The starting design is a 63-residue helical minibinder, modelled against the glycine cleavage system H protein of Phenylobacterium zucineum. Every structure and binding outcome here comes from computation rather than experiment.

Target: MRFTKDHEWVALDGDVATIGITAHAAEQLGDVVFVEVPEVGRQVKAGDAFAVVESVKAASDVYAPVTGEVVEANEALSGAPETVNAEPEAGGWFAKVRVADPAELDGLMDKAAYDAFVANS

Starting design: SKALRKARARKALKAQERAIKRFKKQVDELEGVMSKEDRLELIREYILEKAPPKRKARKILAQ

This is the structural model for those sequences.
């Protein structure tokens, strides 16, 4: 699992990356009341805002950590946004992207680097 | 023109974000009078009402 400075996680299986927000991000947001996931078929570049999460405390864009095509989106989050709080790094995933440029993953943090990043923020 | 449409979209998006923020504060003041579950539902319903125009504004800004 890889991580961004914007608190996204990435789990790669073959050439398909599953993406969500970290448990830390979900905790900082508080009660999530709204999620907008990307449309399947959308082309994204690393750094594009491609989803929205909004809680009682804040609204945040979710940025694509990799370049590629959205091949699956978790539409269940639209009707059950609290899943992001309950299972942020499991059932609370936002989208799956077929990775066009696997070298982009080399620039992402591993778990230890992300934990250190969070501790120093 | 394209520039004018983007300026209108930014203004609309900012106004909607301010309205949502204000509404959240108003609902937060109902603590002790309204259950947490009911307060979350009010906020969710308000945000859902704002979602289509926010989505449209974001698409215009991404052009």
């Amino acid at each position: 699992m890889r991580f961004t400075k914007d608190h996204e996680w990435v789990a790669l299986d073959g050439d398909v990356a599953t993406i969500g927000i970290t448990a830390h991000a979900a905790e900082q947001l508080g009660d999530v009341v709204f999620v907008e996931v990307p449309e399947v078929g959308r082309q994204v570049k690393a750094g594009d805002a491609f989803a929205v999460v909004e809680s009682v405390k804040a609204a945040s864009d979710v940025y694509a950590p990799v370049t590629g095509e959205v091949v699956e989106a978790n539409e269940a989050l639209s009707g059950a946004p609290e899943t992001v709080n309950a299972e942020p790094e499991a059932g609370g995933w936002f989208a799956k992207v077929r990775v066009a440029d696997p070298a982009e993953l080399d620039g992402l943090m591993d778990k230890a680097a992300y934990d250190a990043f969070v501790a120093n923020s | 023109s394209k520039a004018l449409r983007k300026a209108r979209a930014r203004k609309a998006l900012k106004a909607q974000e301010r309205a949502i923020k204000r509404f959240k504060k108003q609902v937060d003041e109902l603590e002790g009078v309204m259950s947490k579950e009911d307060r979350l539902e009010l906020i969710r319903e308000y945000i859902l009402e704002k979602a289509p125009p926010k989505r449209k504004a974001r698409k215009i800004l991404a052009q």

The binder rests mainly on its second helix. There, Ile47, Leu48 and Ala51 gather around the target's Phe34, a strand residue, while Leu40 lies against target Asp31 and Val33. Binder Arg44 hydrogen-bonds to the backbone of target Val33 and Ser78. Salt bridges join binder Lys36 to target Asp31, binder Lys54 to target Glu54, and binder Arg55 and Arg58 to target Glu36. From the first helix, Lys24 also reaches target Glu54.

The mutant bearing isoleucine in place of Ala51 is predicted to engage the target far less tightly than the starting design does. The alanine sits against target Phe34, and with isoleucine there is no reliable pose. The helix probably lies too close to the ring to admit a larger, branched side chain.

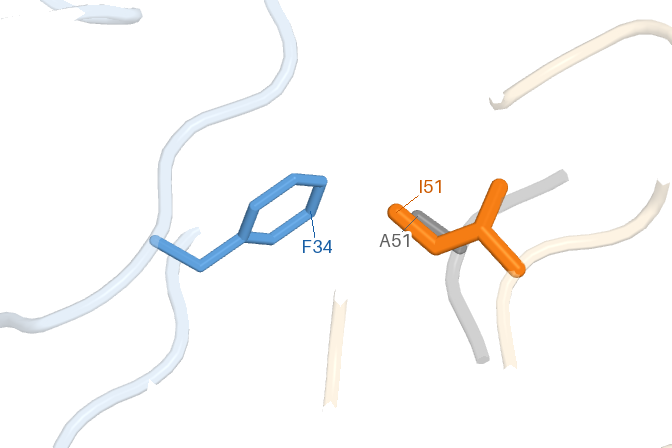
Isoleucine in place of Ala51 beside target Phe34, with the old side chain gray, the new one orange and the target blue. In every panel, a dashed line is a polar contact in that particular model; the text counts only contacts that most of the models share.

Swapping in aspartate in place of Leu48 is expected to leave a weaker binder. Leucine packs against target Phe34, whereas aspartate only grazes it. Binder Ile43 picks up target Val33, but Arg44 loses its hydrogen bond to that residue's backbone. A short, charged side chain is likely a poor partner for an aromatic ring.

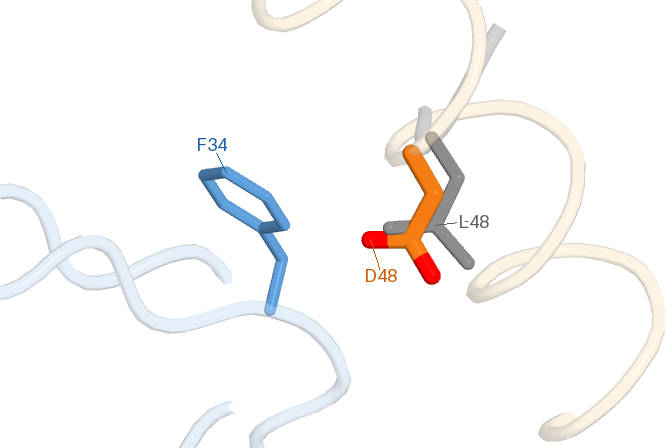
Aspartate in place of Leu48, with target Phe34.

It seems that valine in place of Ile47 is favorable to predicted binding. Valine, one carbon smaller, keeps the contacts with target Phe34 and Glu54, while packing against target Val33 passes from binder Leu40 to Ile43. The smaller side chain may let the helix settle more comfortably. This mutant becomes the running best.

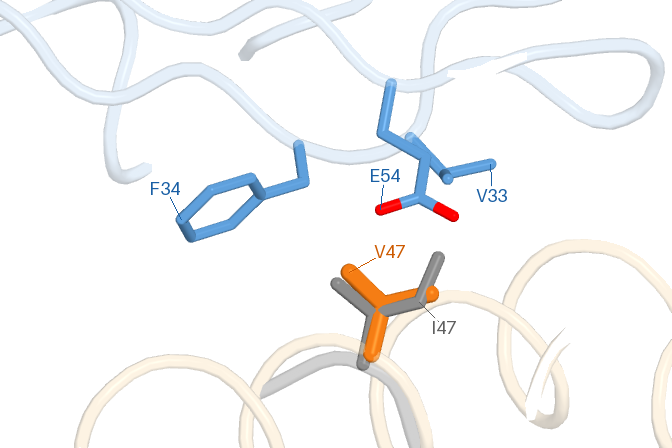
Valine in place of Ile47, with target Val33, Phe34 and Glu54.

Under aspartate in place of Lys24, predicted affinity goes down sharply. This first-helix lysine packs against target Glu54 and Val56, forms a salt bridge with the glutamate and hydrogen-bonds to the backbone of target Ser55. The mutant has no dependable pose, plausibly because aspartate lacks both the reach and the positive charge.

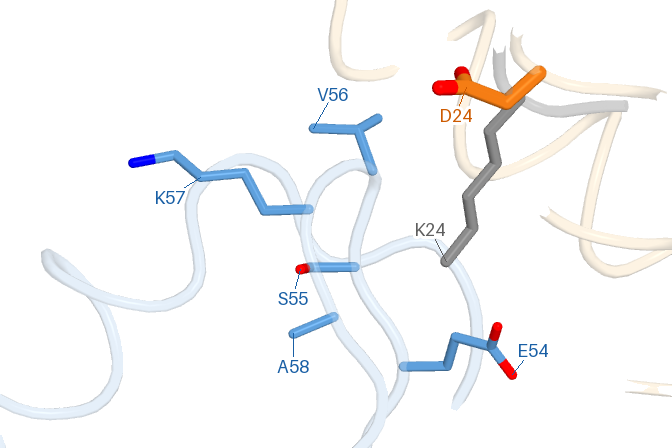
Aspartate in place of Lys24, overlaid on the earlier pose, with target Glu54 through Ala58.

For leucine in place of Ile20, the model expects binding to fall steeply. The isoleucine, on the first helix, only brushes target Glu54, yet its isomer leaves the placement of the binder uncertain. So slight a contact does not explain the loss.

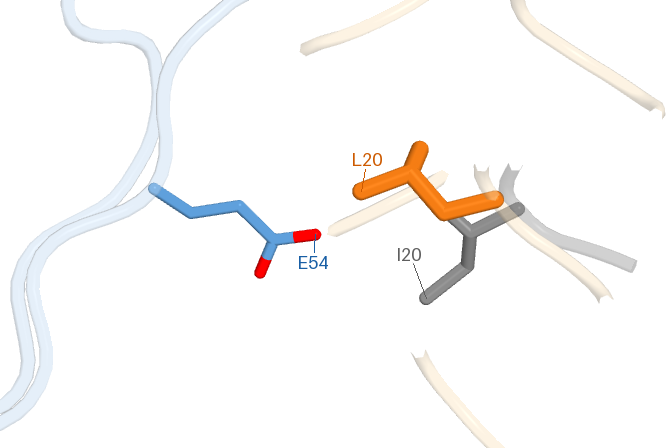
Leucine in place of Ile20, with target Glu54.

The binder bearing leucine in place of Arg55 is predicted to engage the target much less tightly than the running best does. The arginine lies against target Glu36 and forms a salt bridge with it. Leucine cannot pair with a carboxylate, which may be why no convincing pose emerges.

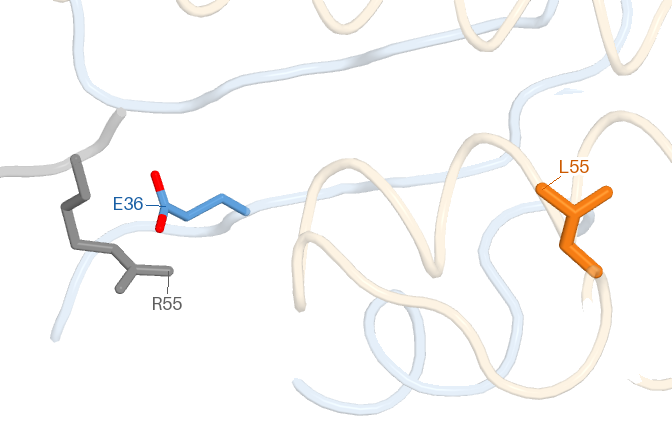
Leucine in place of Arg55, overlaid on the earlier pose, with target Glu36.

Swapping in threonine in place of Arg44 is expected to leave a much weaker binder. The arginine spans separate stretches of the target, hydrogen-bonding to the backbone of Val33 and Ser78 and packing against Val33 and Pro81. Threonine is probably too short to do this, and the model cannot place the mutant with confidence.

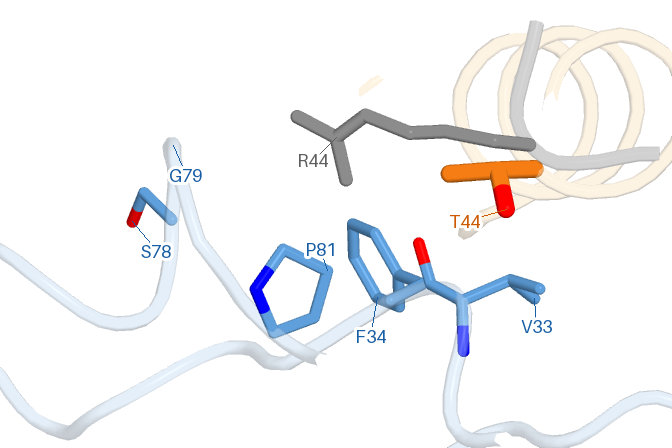
Threonine in place of Arg44, overlaid on the earlier pose, with target Val33, Ser78 and Pro81.

Phenylalanine in place of Leu48 seems strongly unfavorable to predicted binding. Leucine's packing against target Phe34 gives way to an uncertain pose. Taken with the aspartate mutant, this suggests that the position needs both a nonpolar surface and the right size and shape.

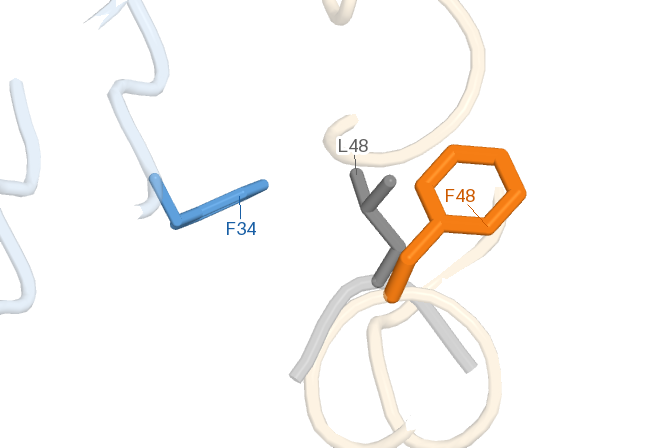
Phenylalanine in place of Leu48, overlaid on the earlier pose, with target Phe34.

Under asparagine in place of Ile20, computed affinity drops a long way. As with leucine, a light touch on target Glu54 is replaced by no reliable pose. Since a polar and a nonpolar replacement fare alike, the shape of isoleucine may be what matters.

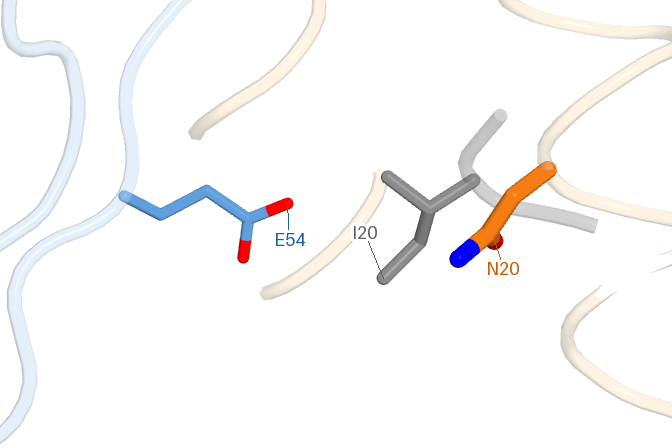
Asparagine in place of Ile20, overlaid on the earlier pose, with target Glu54.

For lysine in place of Ile20, the model expects a large fall in binding. The lysine does pack against target Glu54 and forms a salt bridge with it. However, binder Lys54 loses its own bridge to that glutamate, and binder Arg58 loses its bridge to target Glu36. A new contact has to be weighed against what disappears elsewhere, though this trade cannot account for the other swaps at this position.

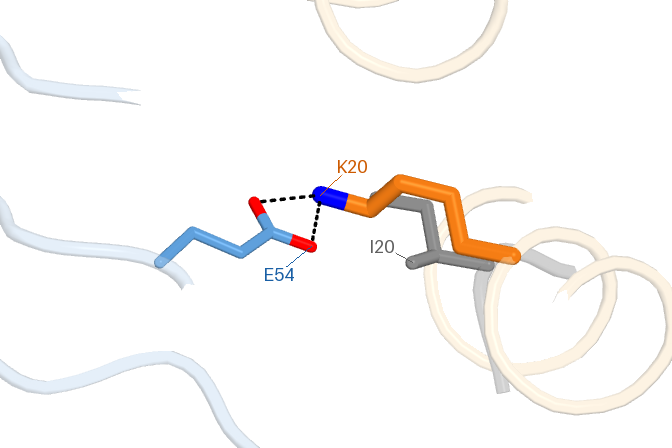
Lysine in place of Ile20, with target Glu54.

The binder bearing serine in place of Arg44 is predicted to hold the target far less tightly than the running best does. Like threonine, serine yields no trustworthy pose. A hydroxyl can donate a hydrogen bond, but on so short a side chain it presumably cannot stand in for arginine's links to the target backbone at Val33 and Ser78.

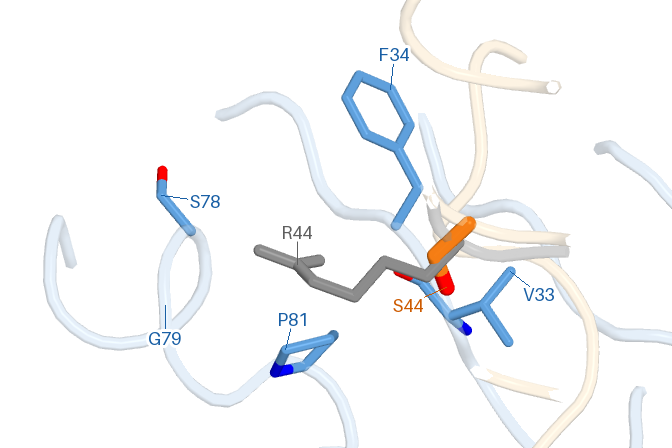
Serine in place of Arg44, overlaid on the earlier pose, with target Val33, Ser78 and Pro81.

Swapping in leucine in place of Lys2 is expected to leave a stronger binder. Neither residue makes lasting contact with the target from this spot at the start of the first helix, so the contacts offer no explanation. The swap joins Val47 in the running best.

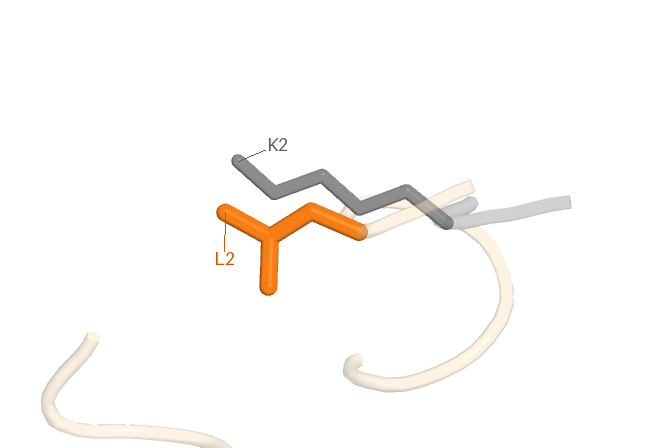
Leucine in place of Lys2, with no target residue near enough to draw.

It seems that glutamate in place of Lys14, when put into the running best, is very unfavorable to predicted binding. This first-helix lysine has no steady partner on the target, yet the mutant lacks a reliable pose. Reversing the charge might disturb the binder's fold or its attraction to an acidic site, but the contacts do not settle the matter.

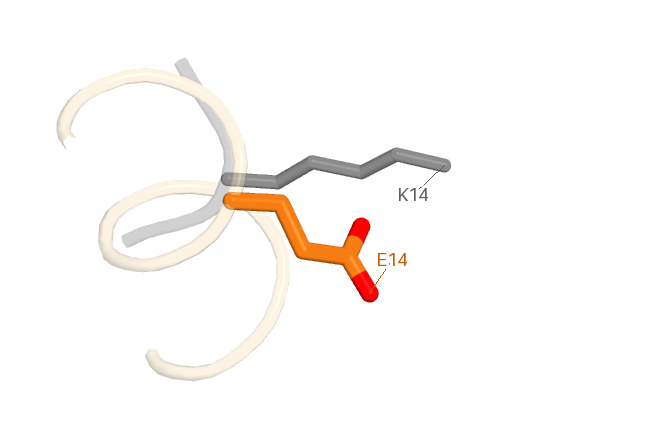
Glutamate in place of Lys14, overlaid on the earlier pose, with no target residue near enough to draw.

Under methionine in place of the binder's Lys54, predicted affinity goes up. The lysine's salt bridge to target Glu54 disappears, and methionine makes no steady contact. Elsewhere, binder Ile43 leaves target Val33, and binder Lys59 gains a salt bridge to Glu39 in a target loop. The old bridge may be dispensable because binder Lys24 already pairs with the same glutamate. The running best now also carries Met54.

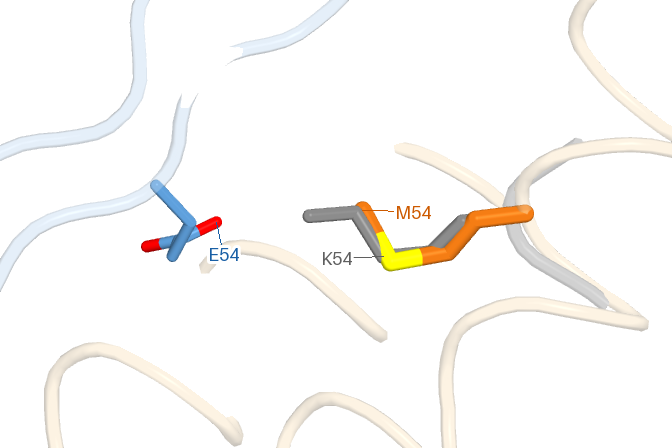
Methionine in place of binder Lys54, with target Glu54.

For methionine in place of Lys24, the model expects binding to fall sharply. Methionine offers a similar length for packing against target Glu54 and Val56, but gives no dependable pose. Both replacements tried here lack lysine's charged amino group, which points to its salt bridge and its hydrogen bond to the target's Ser55 backbone as important.

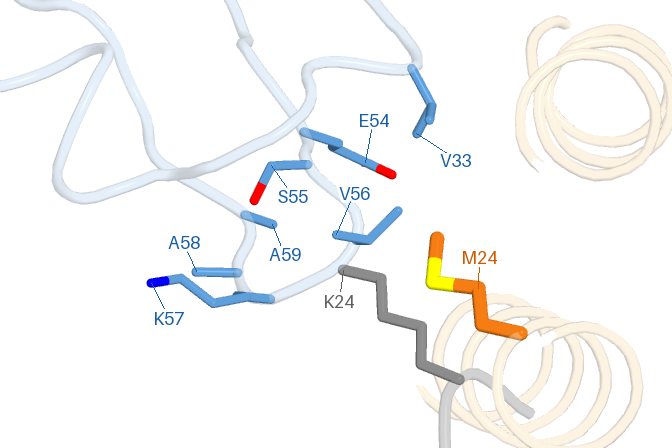
Methionine in place of Lys24, with target Val33 and Glu54 through Ala59.

The binder bearing glutamate in place of Arg8 is predicted to engage the target about as tightly as the running best does. Neither side chain has a steady target contact, and the swap is not kept. This first-helix position tolerates a charge reversal where position 14 does not, so overall charge alone is unlikely to explain that earlier loss.

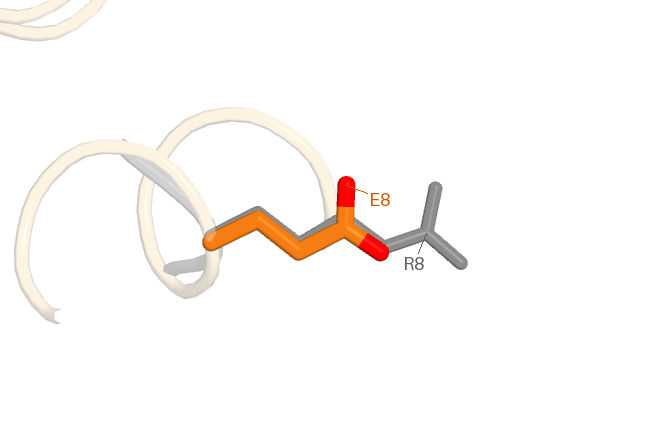
Glutamate in place of Arg8, with no target residue near enough to draw.

Swapping in glutamine in place of Arg58 is expected to leave a far weaker binder. In the running best, this arginine packs against Val52 on a target strand, and with glutamine the pose becomes uncertain. The shorter, neutral side chain may give up both that packing and a general attraction to nearby acidic residues.

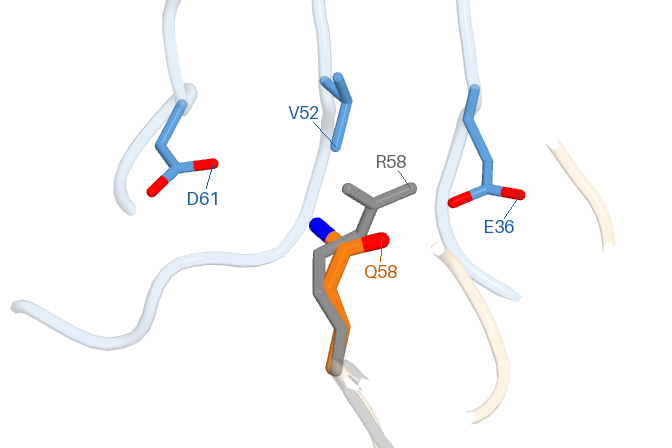
Glutamine in place of Arg58, overlaid on the earlier pose, with target Glu36, Val52 and Asp61.

Arginine in place of Lys11 seems inconsequential for predicted binding. The swap preserves the positive charge at a first-helix position where neither residue makes steady contact with the target. It is not carried forward.

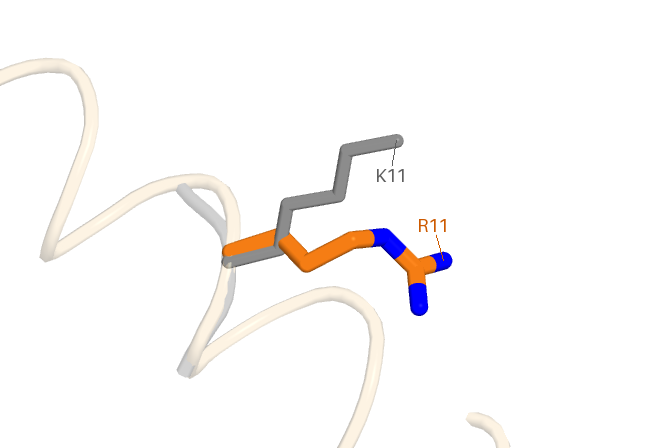
Arginine in place of Lys11, with no target residue near enough to draw.

The best design overall combines Leu2, Val47 and Met54. It is predicted to bind far better than the starting design, and its interface is modelled with confidence.

Final design: SLALRKARARKALKAQERAIKRFKKQVDELEGVMSKEDRLELIREYVLEKAPPMRKARKILAQ

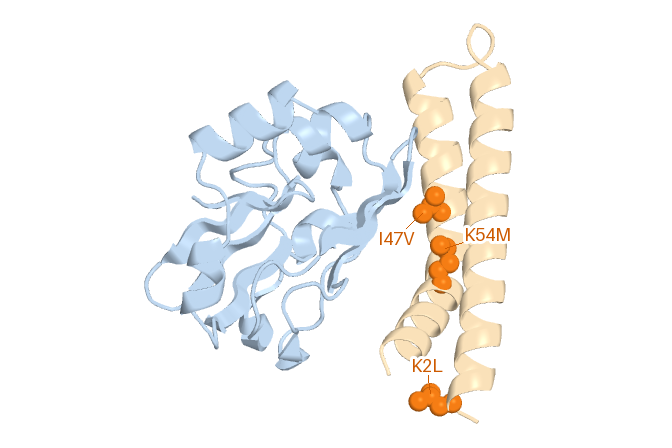
The final complex, with the target pale blue, the binder pale orange and the side chains changed from the start as orange spheres.

Around the target's Phe34, the predictions favor closely fitted nonpolar side chains on the binder: valine at 47, leucine at 48 and alanine at 51. They disfavor added bulk at 48 or 51, and an acidic residue at 48.

Around that patch, they favor long, positively charged side chains. Binder Lys24 serves target Glu54 and the Ser55 backbone, Arg44 reaches the target backbone at Val33 and Ser78, Arg55 pairs with target Glu36, and Arg58 lies on target Val52. Shorter or uncharged replacements at these positions are best avoided. Binder Lys36 and Leu40 at target Asp31, and Lys59 at target Glu39, complete the interface, though none is tested by a swap.

Salt bridges are not all equally useful: the predictions prefer methionine to a bridging lysine at binder position 54, and isoleucine to one at 20. They also favor leucine at 2 and keeping lysine at 14, so even positions that do not touch the target deserve care.